The target is a DUF448 domain-containing protein from Actinomycetota.

Target sequence: MAALVIRTCIGCRKRACAAQLVRVATVTRGGAMFAVPDVARRLPGRGAWLHSDLSCLALAERRRVFGRALGCIGPIDIGPIQEHYATQHVVTQHG

Starting nanobody binder, numbered sequentially: EVQLVESGGGVVQPGGSLRLSCVASRIDFSLDYMAWYRQTPGNQRDWLATISPNGSAFYADSVKGRFTVSRDNAKNTVYLQMNSLRPEDTALYYCRDEVNGYWGQGTLVTVSS

Predicted starting complex, target first:
């Protein structure tokens, strides 16, 4: 029952229904921490939420908020999120 | 009066190479995702490649392995190296600032013998 859940986009800081946002979660692979798109919304841990527009991703990157938003200490590889946004050009634009 | 200006288009033979440039004025895009698109008559613009502010690059399957996007933030410039060109690559090529939504005017690439 997530359709009425309101979350704040970590890029633009505007509130939106979670259904309109990409959930970002962490996974560990080979000792490295990655930020990944949680399309099925099944990954454990504190998630972060972003509009599907590259403008919101770029704001989040500039502010270096992924570690804090995801509750991670140390470096986090955002490559998987970057790839998701860059290759999903049909995703509904923010605004 | 932000402007993105593409250059480097021209006529090449199949199998040839071209390097396109996109220079921005009145905006510093060093923190922006920049992309290349192309358009043939009667069709929508097709996404080709995107480059992140720190240089991570992502490609459409149709050009992967043949095209390389790069950037020189000191020159406010994005490049598209196009190798192994085919007649179907003939199009008007655009750069775009994916963060701010600005488009260039396009540079024409024609691949023909």
């Amino acid at each position: 029952m997530a359709a009425l859940v309101i979350r704040t986009c970590i890029g633009c800081r505007k509130r939106a229904c979670a259904a309109q946002l990409v959930r970002v979660a962490t996974v560990t692979r080979g000792g490295a921490m990655f930020a990944v798109p949680d399309v099925a919304r099944r990954l454990p841990g504190r998630g972060a939420w972003l509009h599907s527009d590259l403008s919101c991703l770029a704001l989040a990157e500039r502010r270096r908020v992924f570690g804090r938003a995801l509750g991670c200490i140390g470096p986090i590889d955002i490559g998987p999120i970057q790839e998701h946004y860059a290759t999903q050009h049909v995703v509904t634009q923010h605004g | 009066e932000v402007q993105l200006v593409e250059s480097g288009g021209g006529v090449v033979q199949p199998g040839g190479s071209l390097r396109l440039s996109c220079v921005a004025s009145r905006i510093d895009f060093s923190l922006d995702y920049m992309a290349w698109y192309r358009q043939t008559p009667g069709n929508q613009r097709d996404w080709l490649a995107t480059i992140s502010p720190n240089g991570s690059a992502f490609y459409a399957d149709s050009v992967k392995g043949r095209f390389t996007v790069s950037r020189d933030n000191a020159k406010n410039t994005v490049y598209l190296q196009m190798n192994s060109l085919r007649p179907e690559d003939t199009a008007l090529y655009y750069c775009r600032d994916e963060v701010n939504g600005y488009w260039g005017q396009g540079t024409l690439v024609t691949v023909s013998s």

All structures and binding effects described here are computed, not measured.

Q: Round 1 makes the binder swaps Y33K and R96K. Y33, in CDR1, packs against target L54, L57, A58 and E61 and hydrogen-bonds to E61 and Q82; R96, in CDR3, has no consistent contact. What happens?

A: The pair is predicted to diminish binding sharply, and no reliable pose emerges. Losing the well-connected tyrosine is the likelier cause, though neither swap is isolated.

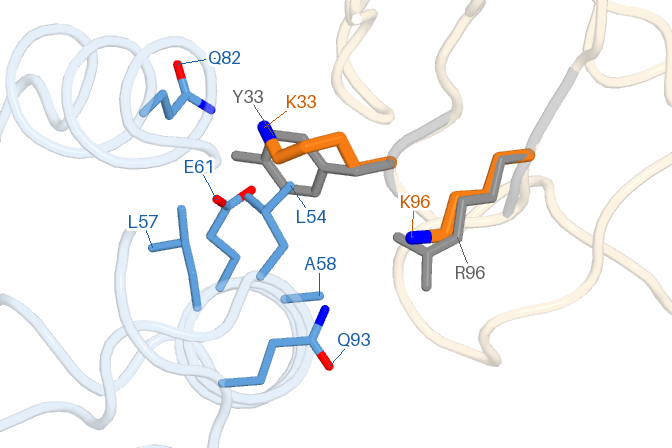
Y33K and R96K overlaid on the earlier pose near target L54, E61 and Q82, with old side chains gray, new ones orange and target residues blue. Dashes in these pictures mark polar contacts in a single prediction; a bond that most other predictions lack is treated as absent in the text.

Q: What about Y33N with T50V, where CDR2's T50 rests against target A86?

A: This is computed to be very unfavorable, leaving the pose uncertain. Asparagine probably cannot cover the surface the ring does, but T50V may contribute.

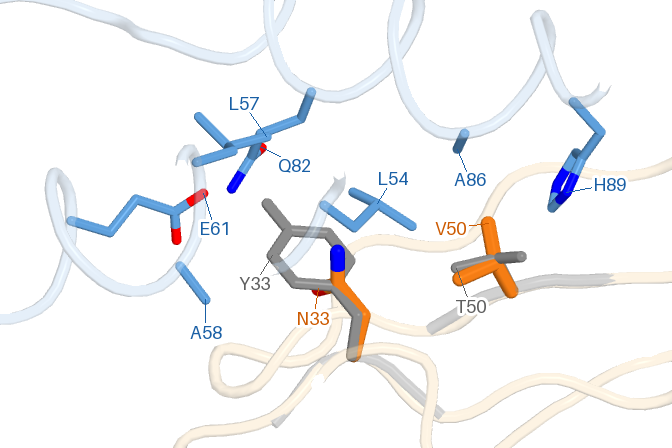
Y33N and T50V overlaid on the earlier pose near target E61 and A86.

Q: F58 in CDR2 lies against target Q82, E83 and A86, and E98 in CDR3 against target L54. How do F58P and E98S fare?

A: Predicted affinity is far lower, with no dependable pose. Proline removes a broad ring and may distort the backbone, although either swap could be responsible.

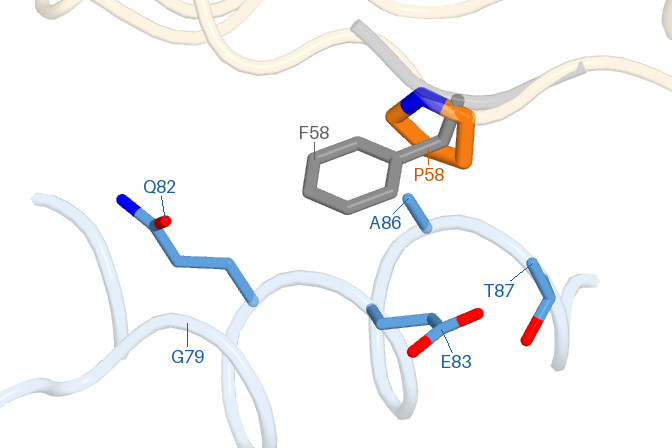
F58P overlaid on the earlier pose near target Q82, E83 and A86.

Q: CDR2's S52 only grazes target Q82. What does S52A do?

A: It is predicted to boost binding and joins the current lead. Alanine also just grazes Q82, so the contacts do not explain the gain.

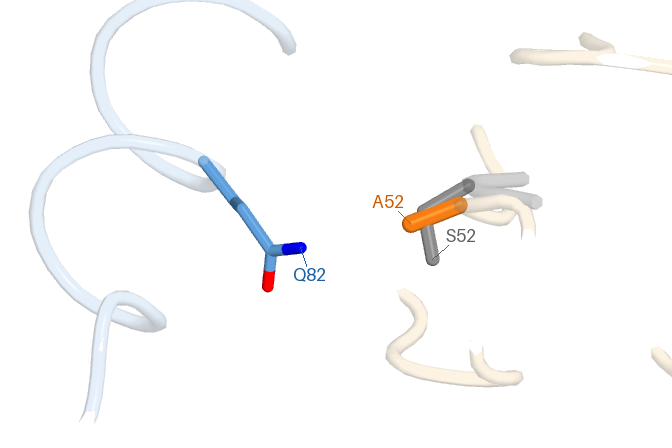
S52A beside target Q82.

Q: Round 5 combines A52M with S56T. In CDR2, A52 brushes target Q82 and S56 hydrogen-bonds to it. What is the effect?

A: The combination is predicted to be harmful. M52 packs against Q82, but T56 loses contact, and binder Y33 and F58 also lose their links to Q82. New contacts form with target A58, A86 and T87, yet apparently cannot offset the disruption, which may reflect crowding.

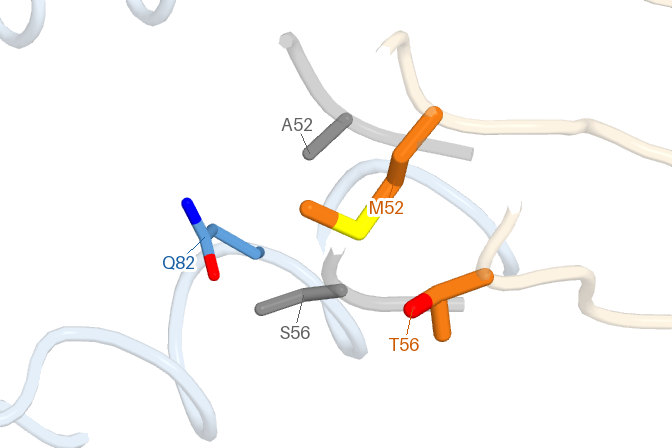
A52M and S56T beside target Q82.

Q: In the current lead, Y33 touches target L54, A58 and E61 and hydrogen-bonds to E61 and Q82. How does Y33E do?

A: Predicted affinity drops steeply, and the binder finds no convincing pose. Glutamate lacks the ring and may also be repelled by target E61.

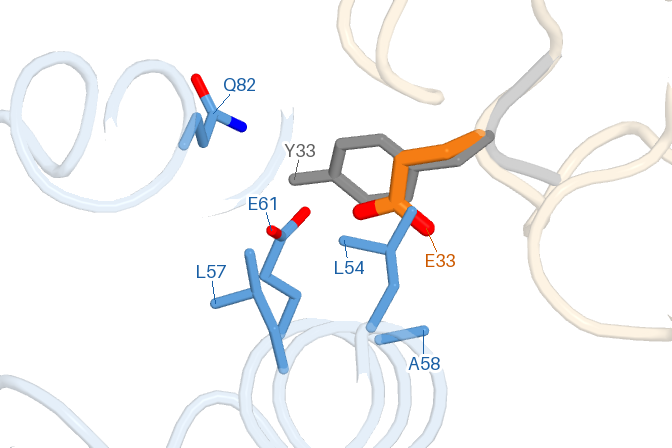
Y33E overlaid on the earlier pose near target L54, E61 and Q82.

Q: In CDR1, L31 now has no lasting contact, while D32 forms a salt bridge with target R62. What follows from L31Q and D32T?

A: Together they are computed to be favorable, and both enter the current lead. Q31 packs against R62, T32 makes no stable contact, and binder N54 gains a hydrogen bond to Q82, while Y33 lets go of target A58 and Q82. The new contacts may outweigh those lost, but neither swap can be credited alone.

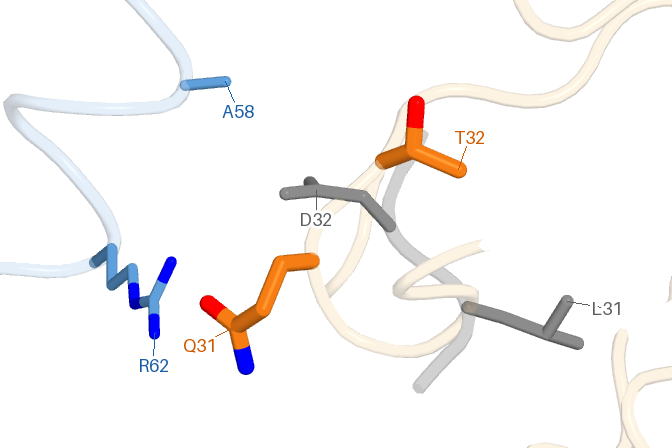
L31Q and D32T near target A58 and R62.

Q: Round 8 pairs F58Y with E98T. F58 packs against target Q82, E83 and A86, and E98 skims target L54 and H89. What results?

A: The pair is predicted to be very harmful, and no trustworthy pose remains. An added hydroxyl may fit poorly against the target helix, but E98T could also be the cause.

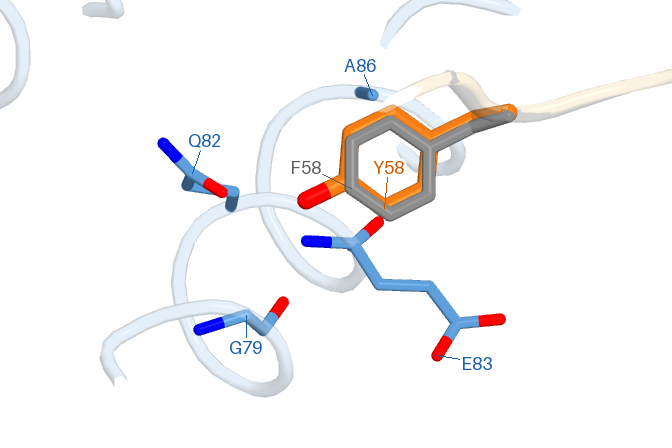
F58Y overlaid on the earlier pose near target Q82, E83 and A86.

Q: Y33 now packs against target L54, L57 and E61 and hydrogen-bonds to E61. What if Y33F removes its hydroxyl?

A: Predicted affinity is lower. F33 keeps the packing and adds target A58, but cannot hydrogen-bond to E61. This suggests that the ring holds the pose and the hydroxyl adds strength.

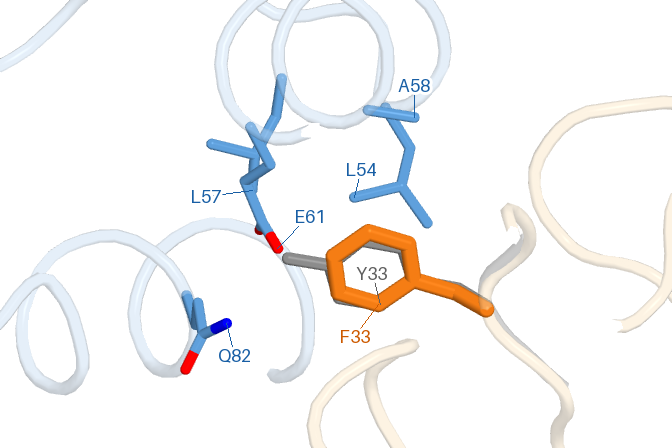
Y33F among target L54, L57, A58 and E61.

Q: How about Y33I with S56N, replacing the binder's hydrogen-bond partners for target E61 and Q82, respectively?

A: These swaps are predicted to diminish binding greatly, and the pose becomes unreliable. Branched isoleucine is probably a poor substitute for a flat ring, though this round cannot separate the two changes.

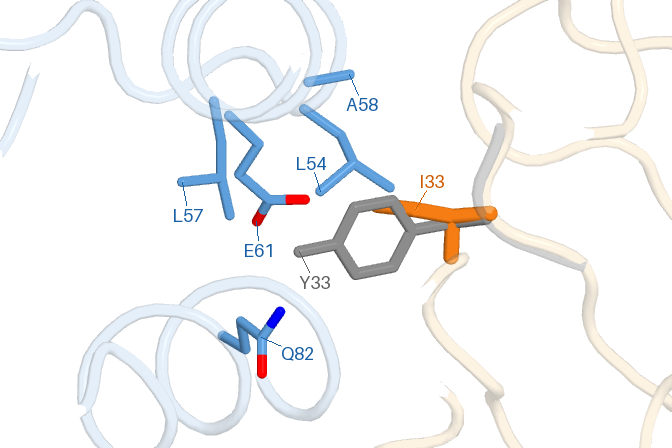
Y33I overlaid on the earlier pose near target L54, L57 and E61.

Q: What does F58Q do alone, at the position lying against target Q82, E83 and A86?

A: It is computed to be strongly unfavorable, with no well-defined pose. Flexible, polar glutamine likely cannot reproduce phenylalanine's broad nonpolar packing.

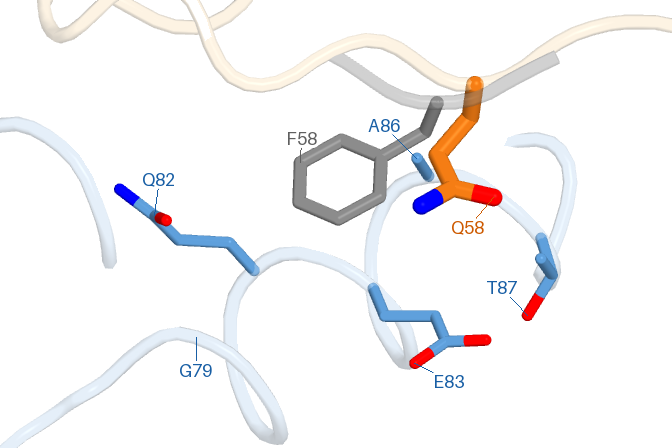
F58Q near target Q82, E83 and A86.

Q: Round 12 repeats Y33E on the current lead, where Y33 contacts target L54, L57 and E61. How does it fare here?

A: Again predicted affinity is far lower. The binder adopts a different pose, with E33 forming a salt bridge to target R29, apparently a poor replacement for the tyrosine's contacts.

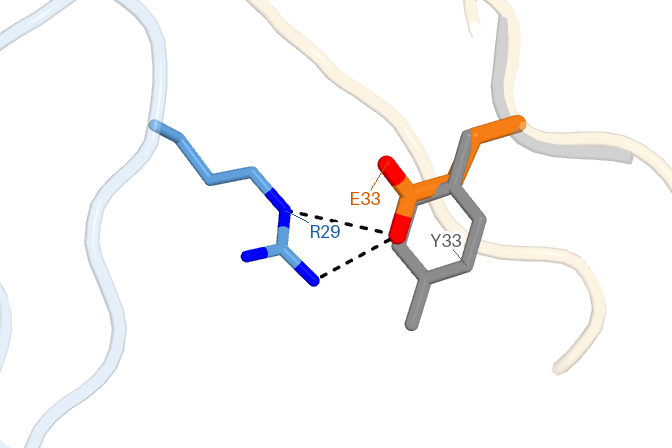
Y33E near target R29, with the earlier binder overlaid on the variant's pose.

Q: Binder Q31 packs against target R62. What does a negative charge, Q31E, bring?

A: The swap is predicted to be harmless but no real help, so Q31 stays. E31 packs against R62 without a salt bridge, and binder W103 picks up target G95. Shape may matter more than charge at position 31.

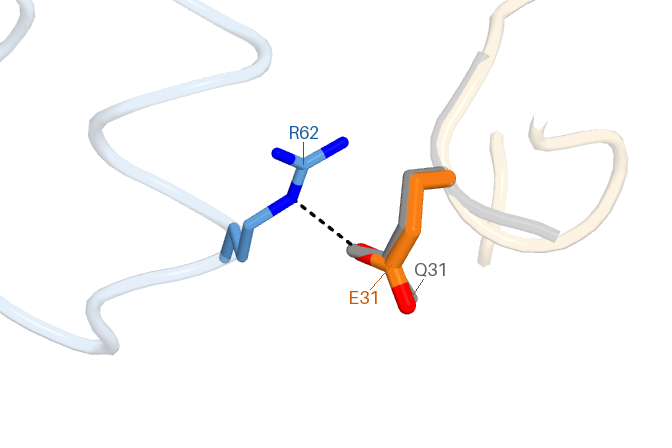
Q31E beside target R62.

Q: S56 hydrogen-bonds to target Q82. What happens with S56N by itself?

A: It is predicted to be helpful and is carried into the current lead. N56 keeps the hydrogen bond, perhaps with better reach or geometry from its amide. This points to Y33I as the problem in round 10.

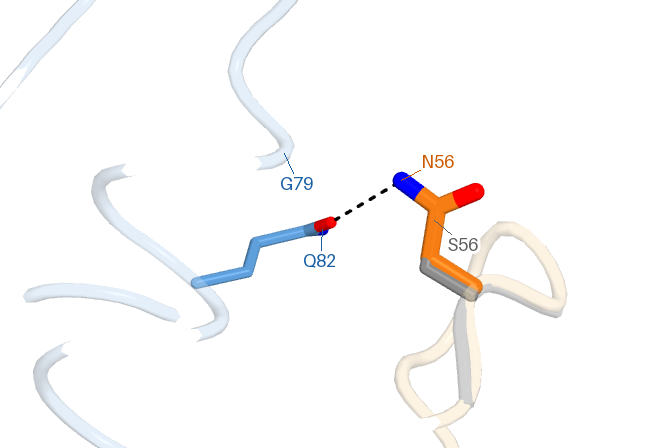
S56N near target G79 and Q82.

Q: Binder N54 and N56, both in CDR2, each hydrogen-bond to target Q82. What do N54S and N56S do?

A: They are predicted to diminish binding. Both serines merely brush Q82, perhaps because they are shorter. Round 14 already favors asparagine at 56, so the share of N54S is unknown.

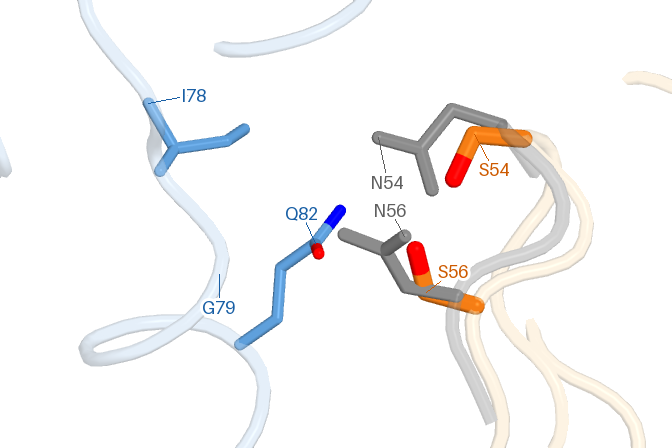
N54S and N56S near target I78, G79 and Q82.

Q: How does N56M fare in place of the asparagine bonded to target Q82?

A: It is computed to be unfavorable. Methionine makes only glancing contact with Q82, and the missing hydrogen bond is the likely reason.

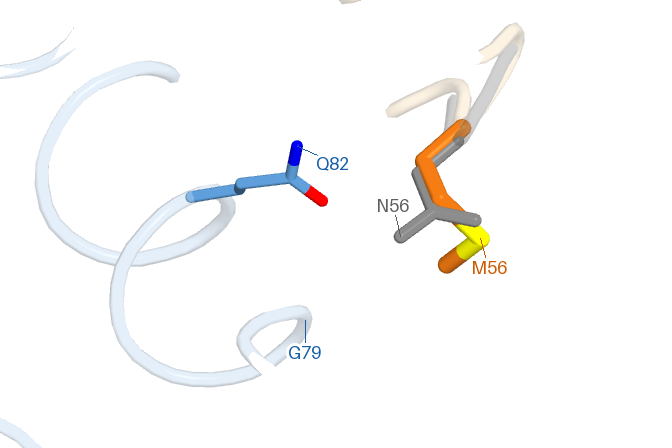
N56M near target G79 and Q82.

Q: In the current lead, Y33 packs against target L54 and E61 and hydrogen-bonds to E61 and Q82. What about Y33S?

A: Predicted affinity is much lower, without a credible pose. Serine keeps a hydroxyl but presumably can neither reach those partners nor replace the ring.

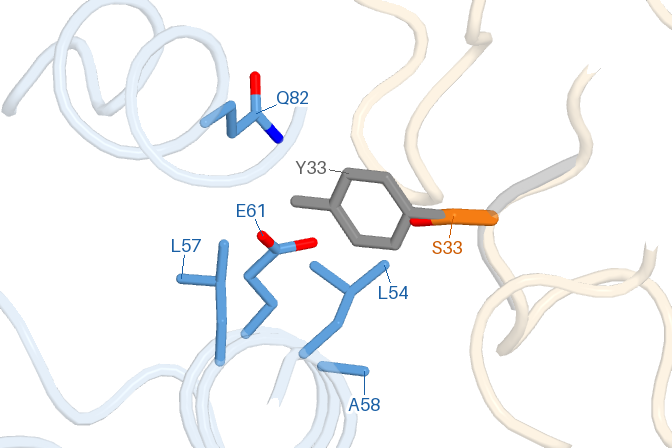
Y33S overlaid on the earlier pose near target L54, E61 and Q82.

Q: What does Y33P do to that same set of contacts?

A: It is predicted to be severely harmful. P33 makes no sustained contact, and binder V99 loses target L54, although framework W47 gains target V90. Proline's small ring likely leaves the tyrosine's space unfilled.

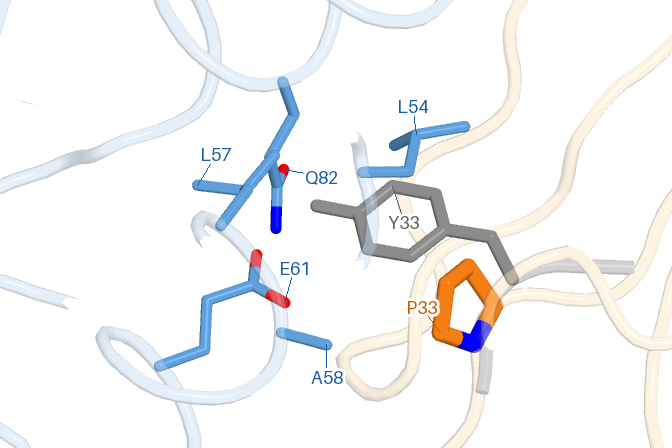
Y33P near target L54, E61 and Q82.

Q: Round 19 makes Y33R and N56F, replacing two residues that hydrogen-bond to target Q82, with Y33 also bonding to E61. What is the outcome?

A: The pair is computed to be highly unfavorable, and no pose is well supported. Arginine could in principle pair with E61, but losing both the tyrosine ring and the asparagine amide probably outweighs that; their separate effects are unresolved.

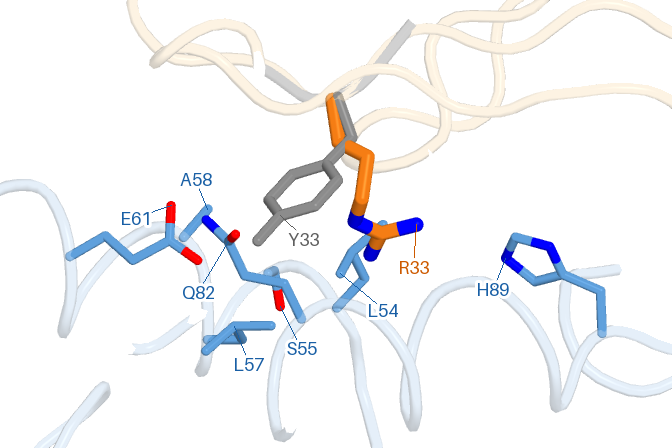
Y33R overlaid on the earlier pose near target L54, E61 and Q82.

The best design overall comes from round 14 and carries L31Q, D32T, S52A and S56N. Its predicted affinity is far higher than the starting nanobody's, and its interface is modelled with confidence.

Final sequence: EVQLVESGGGVVQPGGSLRLSCVASRIDFSQTYMAWYRQTPGNQRDWLATIAPNGNAFYADSVKGRFTVSRDNAKNTVYLQMNSLRPEDTALYYCRDEVNGYWGQGTLVTVSS

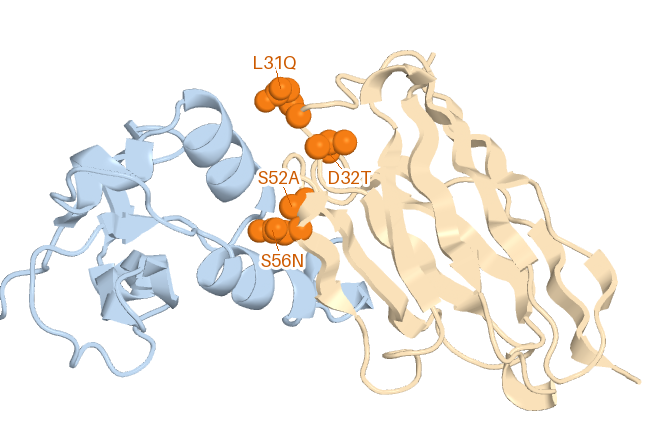
The final complex, with the target pale blue, the binder pale orange and side chains that differ from the start as orange spheres.

Against this largely helical site, the predictions favor two aromatic anchors on the binder. Tyrosine at 33 packs against target L54 and E61 and hydrogen-bonds to E61 and Q82, while phenylalanine at 58 covers target Q82, E83 and A86. Around Q82, they favor asparagines at binder positions 54 and 56, with a small alanine at 52.

Beside target R62, glutamine and glutamate score alike at binder position 31, with threonine at 32, and binder D28 supplies a salt bridge in the final model. Binder W47 against target T87 and H89, T50 against A86, and V99 against target L54 and S55 complete the interface, though none is varied alone.

The predictions argue most strongly against replacing Y33 or F58, especially with nonaromatic residues, and also against giving up the CDR2 hydrogen bonds to target Q82 for nonpolar bulk.